The starting design was a 122-residue nanobody directed at a thioredoxin-like fold domain-containing protein from an unclassified bacterium of candidate division NC10. It lay across a short helix of the target and the neighbouring loops, using all three CDRs and part of its framework.

Target sequence: MTMVRVEVLTAPGCRKCEAAKALVVNTIARLRQEIPDLKVEVINLADHPEVAVQYRVMATPAIAINGVLAFYGTPKEADLRQRLLEVAR

Starting nanobody: QVQLQESGGGSVQAGGSLTLSCAASGYTDSIFLYGWFRQAPGKENEGVAAIKTSTNKPTYADSVKGRFTISRDNAKDTVYLRMNSLKPEDTAIYYCASIDKRNLHTFEWKYWGQGTQVTVSS

A model of the two together, with the target as the first chain:
Amino acid sequence: MTMVRVEVLTAPGCRKCEAAKALVVNTIARLRQEIPDLKVEVINLADHPEVAVQYRVMATPAIAINGVLAFYGTPKEADLRQRLLEVAR
Amino acid sequence: QVQLQESGGGSVQAGGSLTLSCAASGYTDSIFLYGWFRQAPGKENEGVAAIKTSTNKPTYADSVKGRFTISRDNAKDTVYLRMNSLKPEDTAIYYCASIDKRNLHTFEWKYWGQGTQVTVSS
């Protein structure tokens, strides 16, 4: 019903960003039945500095949900899951 | 290793213009991105504009598009923020910051100036 768009904010050579991507992919897979309209994008901030300015991203990895910065770093799966369910309501 | 110093702040009536400067010194060849941020009293810091050193491609926050212009003088390691059509809500301390190529993997705004005050009266 409500589309949920998750953006994983990355940079070149960011090893911690791989963990954040994996977390998001796994969490979304487990939430597909509950939130069928989930979309994931990976944004490299070196190629898209407009995102860094608009979202005020201070470091990578970071996770934005529906255009709003939600997490710095790689959150715990439970926290990401809870936030995605809240936004979908 | 990099120092940033803002200048050009001041007081102006609504509708007026100011140009801010950010002079960089030290190992400035390492700078990937310059940015302008601002912090109004009682509010969180927000991004205003950025310029990529490799291309001089500017980018802007939605709130300032069409009114502000970021530019760079390559020879002087100086970045400018030309602010036109100023509004009372533009009142803030303006900070220059930079991202270093050597730390690009974290995309961290590592170097910051001390800030310059802009006050726009109605």
């Amino acid at each position: 019903m409500t589309m949920v768009r998750v953006e994983v904010l990355t940079a070149p050579g960011c090893r911690k960003c791989e963990a954040a991507k994996a977390l998001v992919v796994n969490t979304i897979a487990r939430l597909r039945q509950e939130i069928p309209d989930l979309k994931v994008e990976v944004i490299n901030l070196a190629d898209h500095p407009e995102v860094a300015v608009q979202y005020r991203v201070m470091a990578t990895p970071a996770i934005a949900i529906n255009g709003v910065l939600a997490f710095y770093g790689t959150p715990k799966e439970a926290d990401l899951r809870q936030r995605l369910l809240e936004v979908a309501r | 290793q990099v120092q940033l110093q803002e200048s050009g702040g001041g007081s102006v009536q609504a509708g007026g213009s100011l140009t801010l400067s950010c002079a960089a010194s030290g190992y400035t060849d390492s700078i990937f991105l310059y940015g302008w941020f601002r912090q109004a009293p009682g509010k969180e810091n927000e991004g205003v504009a950025a310029i990529k050193t490799s291309t001089n491609k500017p980018t802007y926050a939605d709130s300032v598009k069409g009114r502000f212009t970021i530019s760079r003088d390559n020879a002087k390691d100086t970045v400018y923020l030309r602010m036109n059509s100023l509004k009372p809500e533009d009142t803030a301390i303006y900070y220059c910051a930079s991202i270093d190529k050597r730390n690009l993997h974290t995309f961290e705004w590592k170097y910051w100036g001390q800030g310059t005050q802009v006050t726009v009266s109605s």

Residues were numbered sequentially along each chain, without an antibody numbering scheme. In CDR3, Leu104 and His105 met the target's Pro12 and Gly13, Thr106 hydrogen-bonded to its Thr60, Phe107 rested against its Ala11, Leu45 and Ala52, and Trp109 reached its Val57 and Met58. From the other CDRs, Phe32 and Lys52 contacted the target's Ala46, while Leu33 and Thr59 met the helix around its Pro49. The framework engaged the target's Gln54, Arg56 and Met58.

All structures and outcomes here came from computational prediction, and none was measured in an assay. At each step, a swap was made in the best design so far, called the template, and judged against it.

## Step 1: position 106

T106V was predicted to be harmful. The binder's Thr106 had hydrogen-bonded through its backbone to the target's Thr60, whereas the valine variant could not be placed with confidence. Valine has nearly the shape of threonine but replaces its hydroxyl with a methyl, which suggested that this polar spot suited a hydroxyl better.

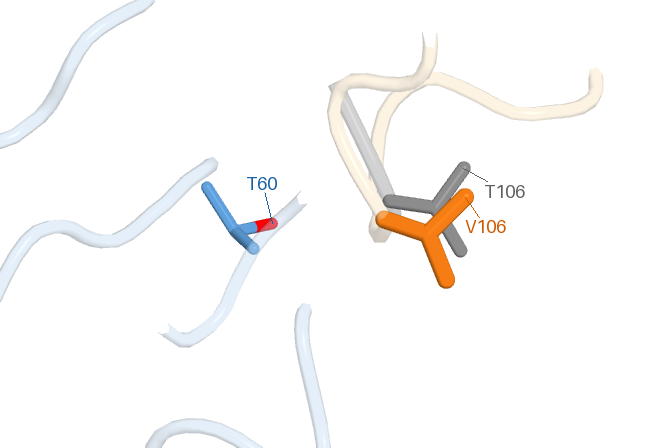
T106V beside the target's Thr60, with the old side chain in gray, the new one in orange and the target in blue. The close-ups each come from a single predicted structure, whose polar contacts are dashed; the discussion ignores those that don't recur across predictions.

## Step 2: position 109

With W109R, predicted binding was much weaker. Trp109 had donated a hydrogen bond to the backbone of the target's Val57 and lain against Met58. Arginine can also donate hydrogen bonds, but it is charged and flexible, and probably could not replace the broad ring against methionine. No reliable arrangement of the complex emerged.

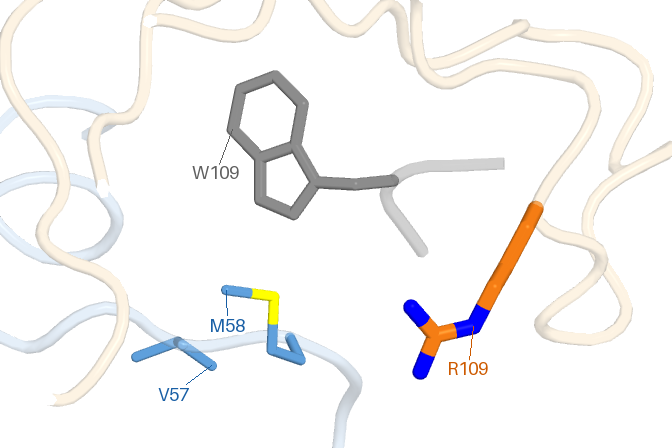
W109R laid onto the earlier design's pose, with the target's Val57 and Met58.

## Step 3: position 105

The H105L swap was predicted to be severely damaging. His105 had rested on the target's Gly13 and made a backbone hydrogen bond to Thr60; with leucine, the binding mode became uncertain. Glycine leaves the main chain exposed, and a flat ring may have covered it better than a branched aliphatic group could.

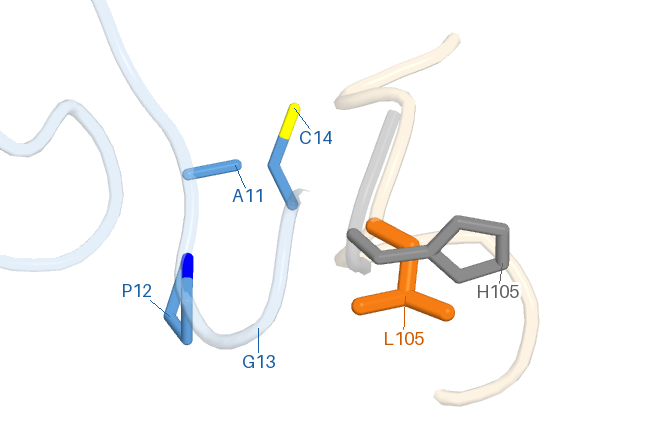
H105L near the target's Ala11, Pro12, Gly13 and Cys14.

## Step 4: position 107

For F107H, the prediction was a large loss of binding, with no dependable pose. Phe107 had occupied a nonpolar patch formed by the target's Ala11, Leu45 and Ala52. Histidine kept a ring there, but a smaller and more polar one, whose nitrogens would presumably find few partners among those side chains.

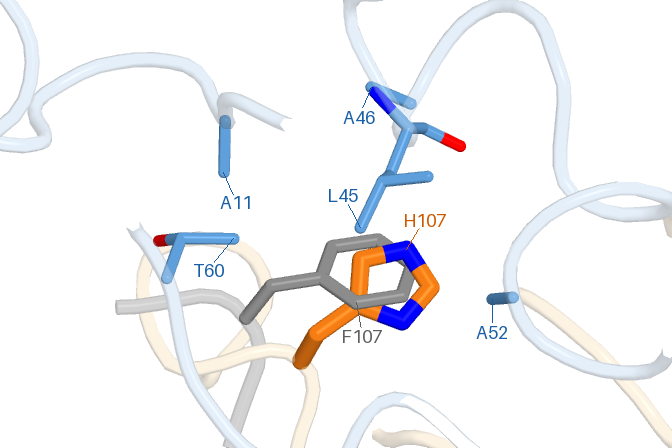
F107H with the target's Ala11, Leu45, Ala46, Ala52 and Thr60.

## Step 5: position 104

L104M was predicted to be very harmful. Leu104 had sat against the ring of the target's Pro12, and the methionine variant had no well-defined placement. Both residues are hydrophobic, so the compact, branched shape of leucine probably mattered.

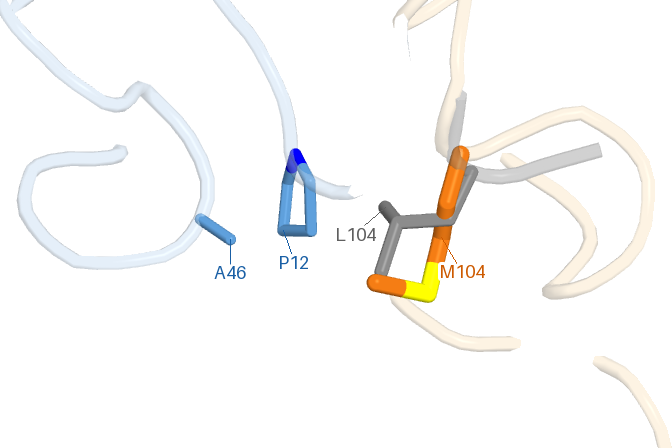
L104M beside the target's Pro12 and Ala46.

## Step 6: position 106

T106S was predicted to be advantageous, and it was carried into the template. Ser106 made the same backbone hydrogen bonds to the target's Thr60 as threonine had, so those contacts did not explain the gain. Taken with the valine result, it suggested that the hydroxyl was useful, while the branching methyl may have crowded or constrained the loop.

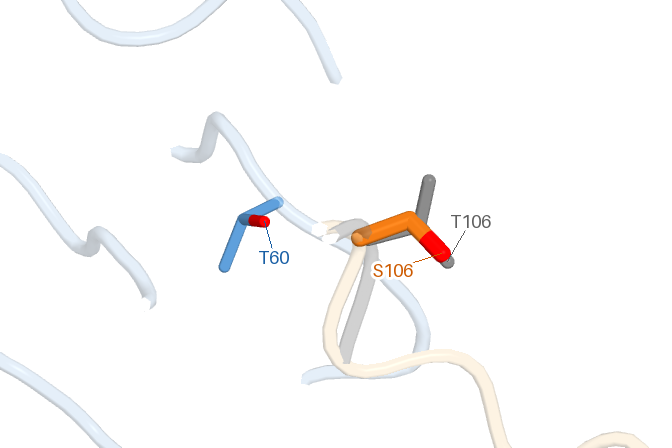
T106S next to the target's Thr60.

## Step 7: position 104

L104M, now made alongside Ser106, again gave far weaker predicted binding. In this template, Leu104 contacted both Pro12 and Ala46 of the target. Methionine lost Ala46 and only grazed Ala11 and Pro12, consistent with a flexible, unbranched chain failing to settle where leucine had.

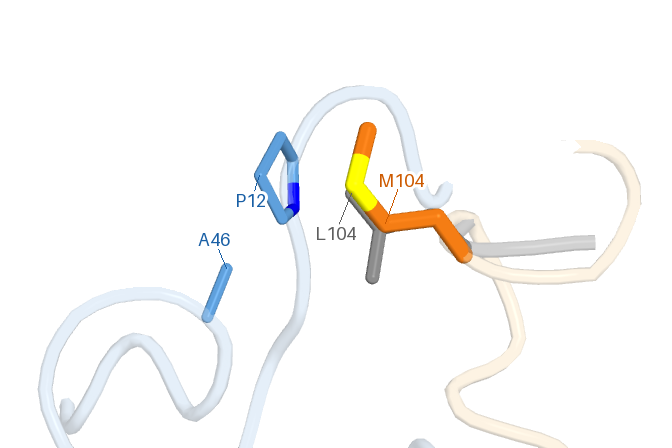
L104M in the Ser106 template, with the target's Pro12 and Ala46.

## Step 8: position 107

The F107L swap was predicted to do substantial harm. The phenyl ring had spanned the target's Ala11, Leu45 and Ala52, but with leucine the complex was not modelled convincingly. Hydrophobicity alone therefore seemed insufficient, and the patch probably also required the reach and flat face of phenylalanine.

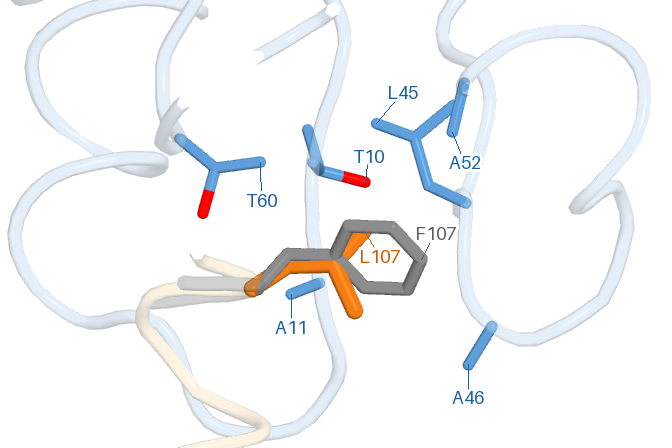
F107L among the target's Thr10, Ala11, Leu45, Ala46, Ala52 and Thr60.

## Step 9: position 104

Under L104W, predicted binding fell sharply. Leucine's contacts with the target's Pro12 and Ala46 gave way to an uncertain pose. The large, rigid indole may have been too bulky for the space beside those residues.

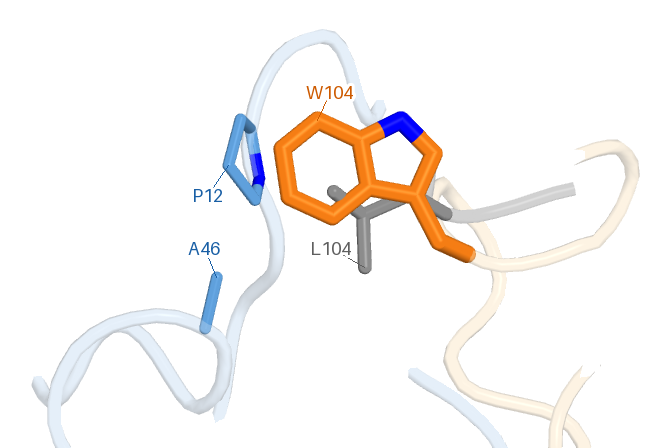
L104W near the target's Pro12 and Ala46.

## Step 10: position 33

L33P, in CDR1, was predicted to be highly damaging, and the variant could not be positioned reliably. Leu33 had leaned on Pro49 in the target's helix. Proline has less reach, lacks a backbone NH and restricts the main chain, so either lost contact or a distorted CDR1 could have been responsible.

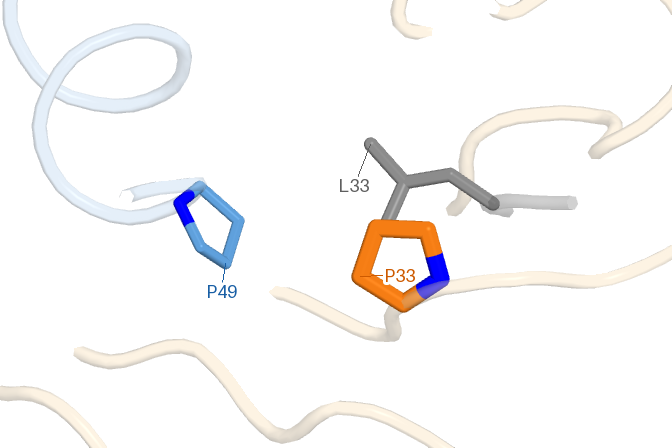
L33P with the target's Pro49.

## Step 11: position 59

T59Y, in CDR2, was predicted to be helpful and joined Ser106 in the template. Like the threonine before it, Tyr59 lay against the target's Pro49 and Glu50. With the partners unchanged, the gain plausibly came from fuller coverage, since aromatic rings stack well on proline and can shelter the aliphatic part of glutamate.

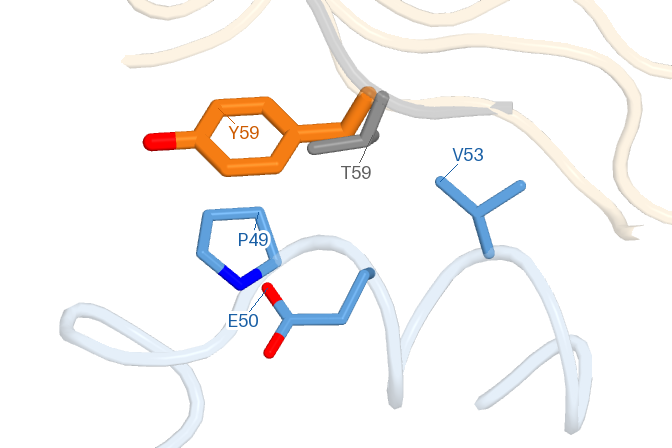
T59Y beside the target's Pro49, Glu50 and Val53.

## Step 12: position 104

L104F made predicted binding much weaker. In the Ser106/Tyr59 template, leucine contacted only the target's Pro12, while phenylalanine reached Ala46 as well. The contacts thus did not account for the loss, although the ring may have fitted awkwardly despite touching more of the target.

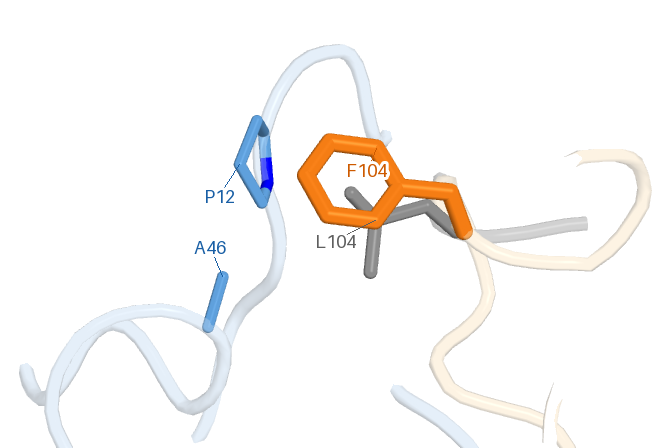
L104F with the target's Pro12 and Ala46.

## Step 13: position 104

Repeated on this template, L104W was again predicted to be very damaging. Tryptophan merely brushed the target's Ala11 and Pro12, giving up leucine's close contact with the proline. The binder's His105 gained a hydrogen bond to the Pro12 backbone, but this apparently did not compensate.

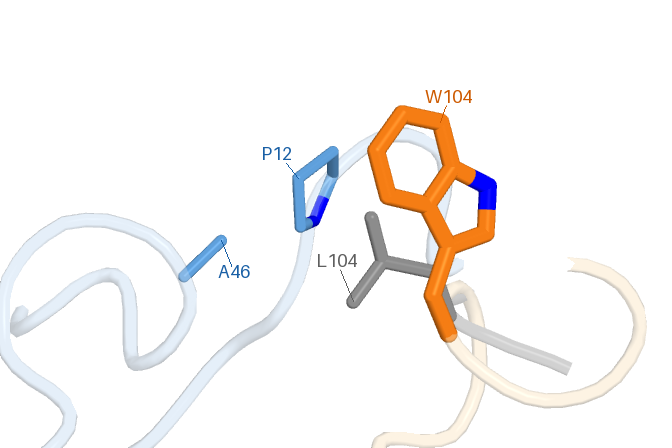
L104W in the Ser106/Tyr59 template, with the target's Pro12 and Ala46.

## Step 14: position 105

H105Y was predicted to be tolerated, with essentially no change, so the template kept histidine. Tyr105 preserved both the contact with the target's Gly13 and the backbone hydrogen bond to Thr60. Set against the leucine result, this supported a preference for a flat ring over the glycine, without a specific need for imidazole.

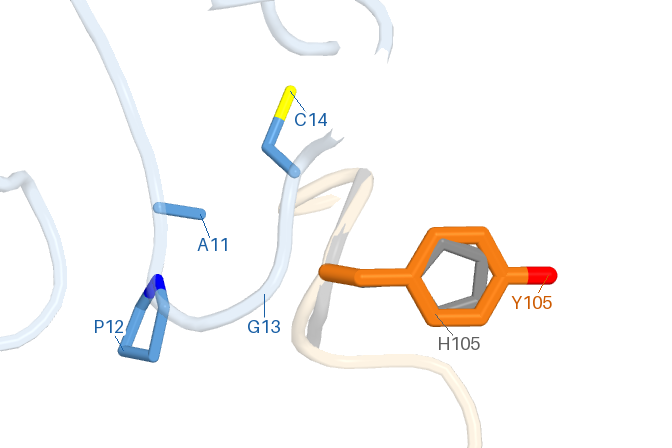
H105Y near the target's Ala11, Pro12, Gly13 and Cys14.

## Step 15: position 107

For F107E, predicted binding was far weaker, and no trustworthy pose was obtained. The swap removed the ring from the target's Ala11, Leu45 and Ala52 and offered a carboxylate instead. Burying that charge against nonpolar side chains would be expected to be costly.

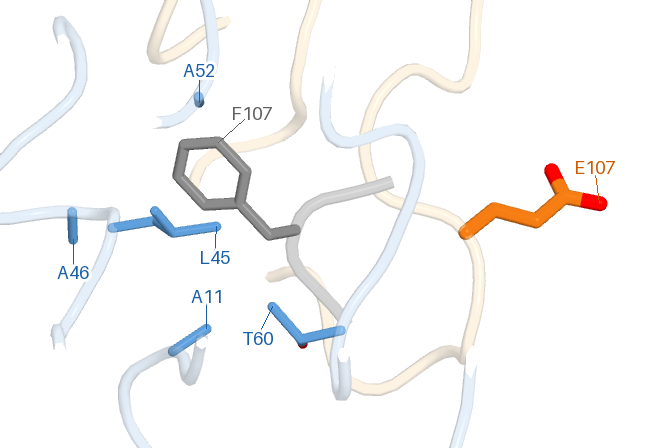
F107E laid onto the earlier design's pose, with the target's Ala11, Leu45, Ala46, Ala52 and Thr60.

## Step 16: position 104

L104N was predicted to be strongly harmful. Asparagine is close to leucine in size but polar, and it made only glancing contact with the target's Ala11 and Pro12. Elsewhere, the binder's Phe37 lost contact with Met58, and His105 lost its backbone hydrogen bond to Thr60. Leu104 may therefore have helped to seat the wider interface.

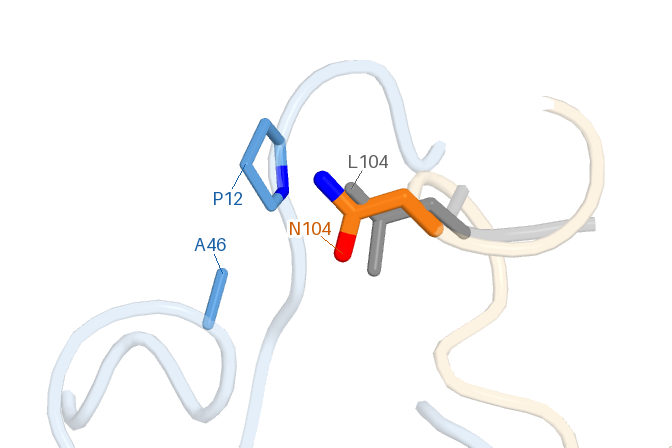
L104N beside the target's Pro12 and Ala46.

## Step 17: position 108

The E108Q swap was predicted to be harmless but brought no real gain, and it was not retained. Glutamate and glutamine alike only skimmed the target's Met58. The charge at this peripheral CDR3 position thus appeared to matter little.

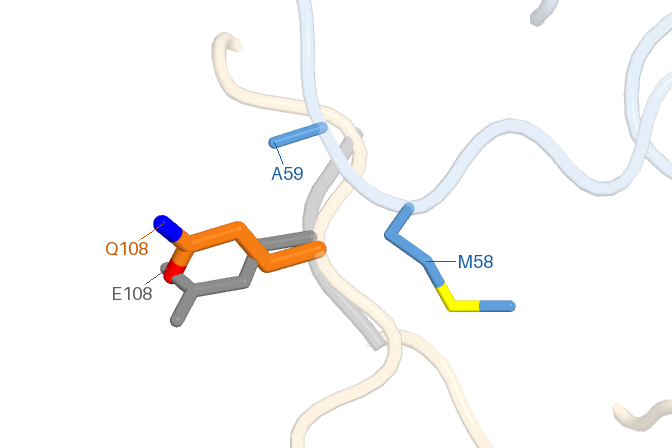
E108Q with the target's Met58 and Ala59.

## Step 18: position 107

With F107V, predicted binding dropped steeply and the placement was again unreliable. Valine is nonpolar, but it was probably too short to span the target's Ala11, Leu45 and Ala52 as phenylalanine had, in line with the leucine result.

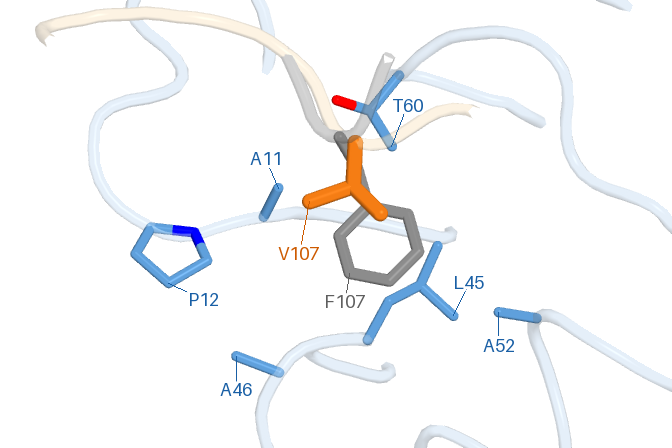
F107V among the target's Ala11, Pro12, Leu45, Ala46, Ala52 and Thr60.

## The resulting design

The best design overall was T59Y/T106S. Its predicted binding was much stronger than that of the starting nanobody, and its interface, modelled with confidence, retained the original pattern of contacts.

Final nanobody: QVQLQESGGGSVQAGGSLTLSCAASGYTDSIFLYGWFRQAPGKENEGVAAIKTSTNKPYYADSVKGRFTISRDNAKDTVYLRMNSLKPEDTAIYYCASIDKRNLHSFEWKYWGQGTQVTVSS

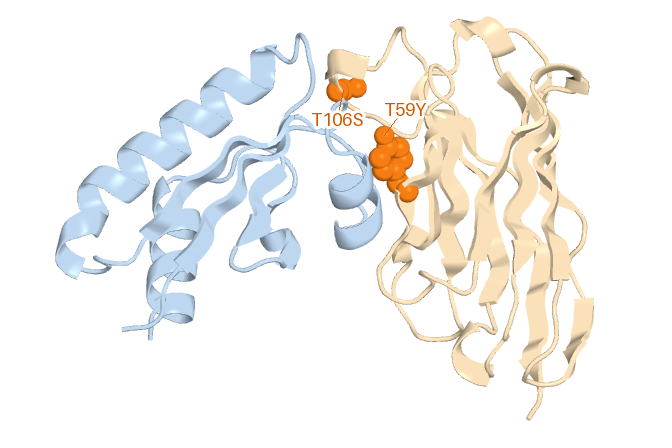
The whole final complex, with the target in pale blue, the binder in pale orange and the side chains that differ from the start as orange spheres.

## What the target asked of a binder

The predictions favored a closely fitted CDR3. They called for leucine at 104 against the target's Pro12, a flat ring (histidine or tyrosine) at 105 over Gly13, and a small hydroxyl residue, preferably serine, at 106 beside Thr60. They also favored phenylalanine at 107 on the Ala11, Leu45 and Ala52 patch and tryptophan at 109 against Val57 and Met58, while 108 accepted glutamate or glutamine.

On the target's helix, the preference was for leucine at binder position 33 and tyrosine at 59, both meeting Pro49. The framework contacts, including the salt bridge from the binder's Glu44 to the target's Arg56, were present in the final model, but their importance was untested.

The predictions argued against bulkier, more flexible or polar residues at 104, smaller or more polar ones at 107, leucine at 105, valine at 106, arginine at 109 and proline at 33. Overall, they favored preserving the shape of the hydrophobic CDR3 anchors and making improvements around them.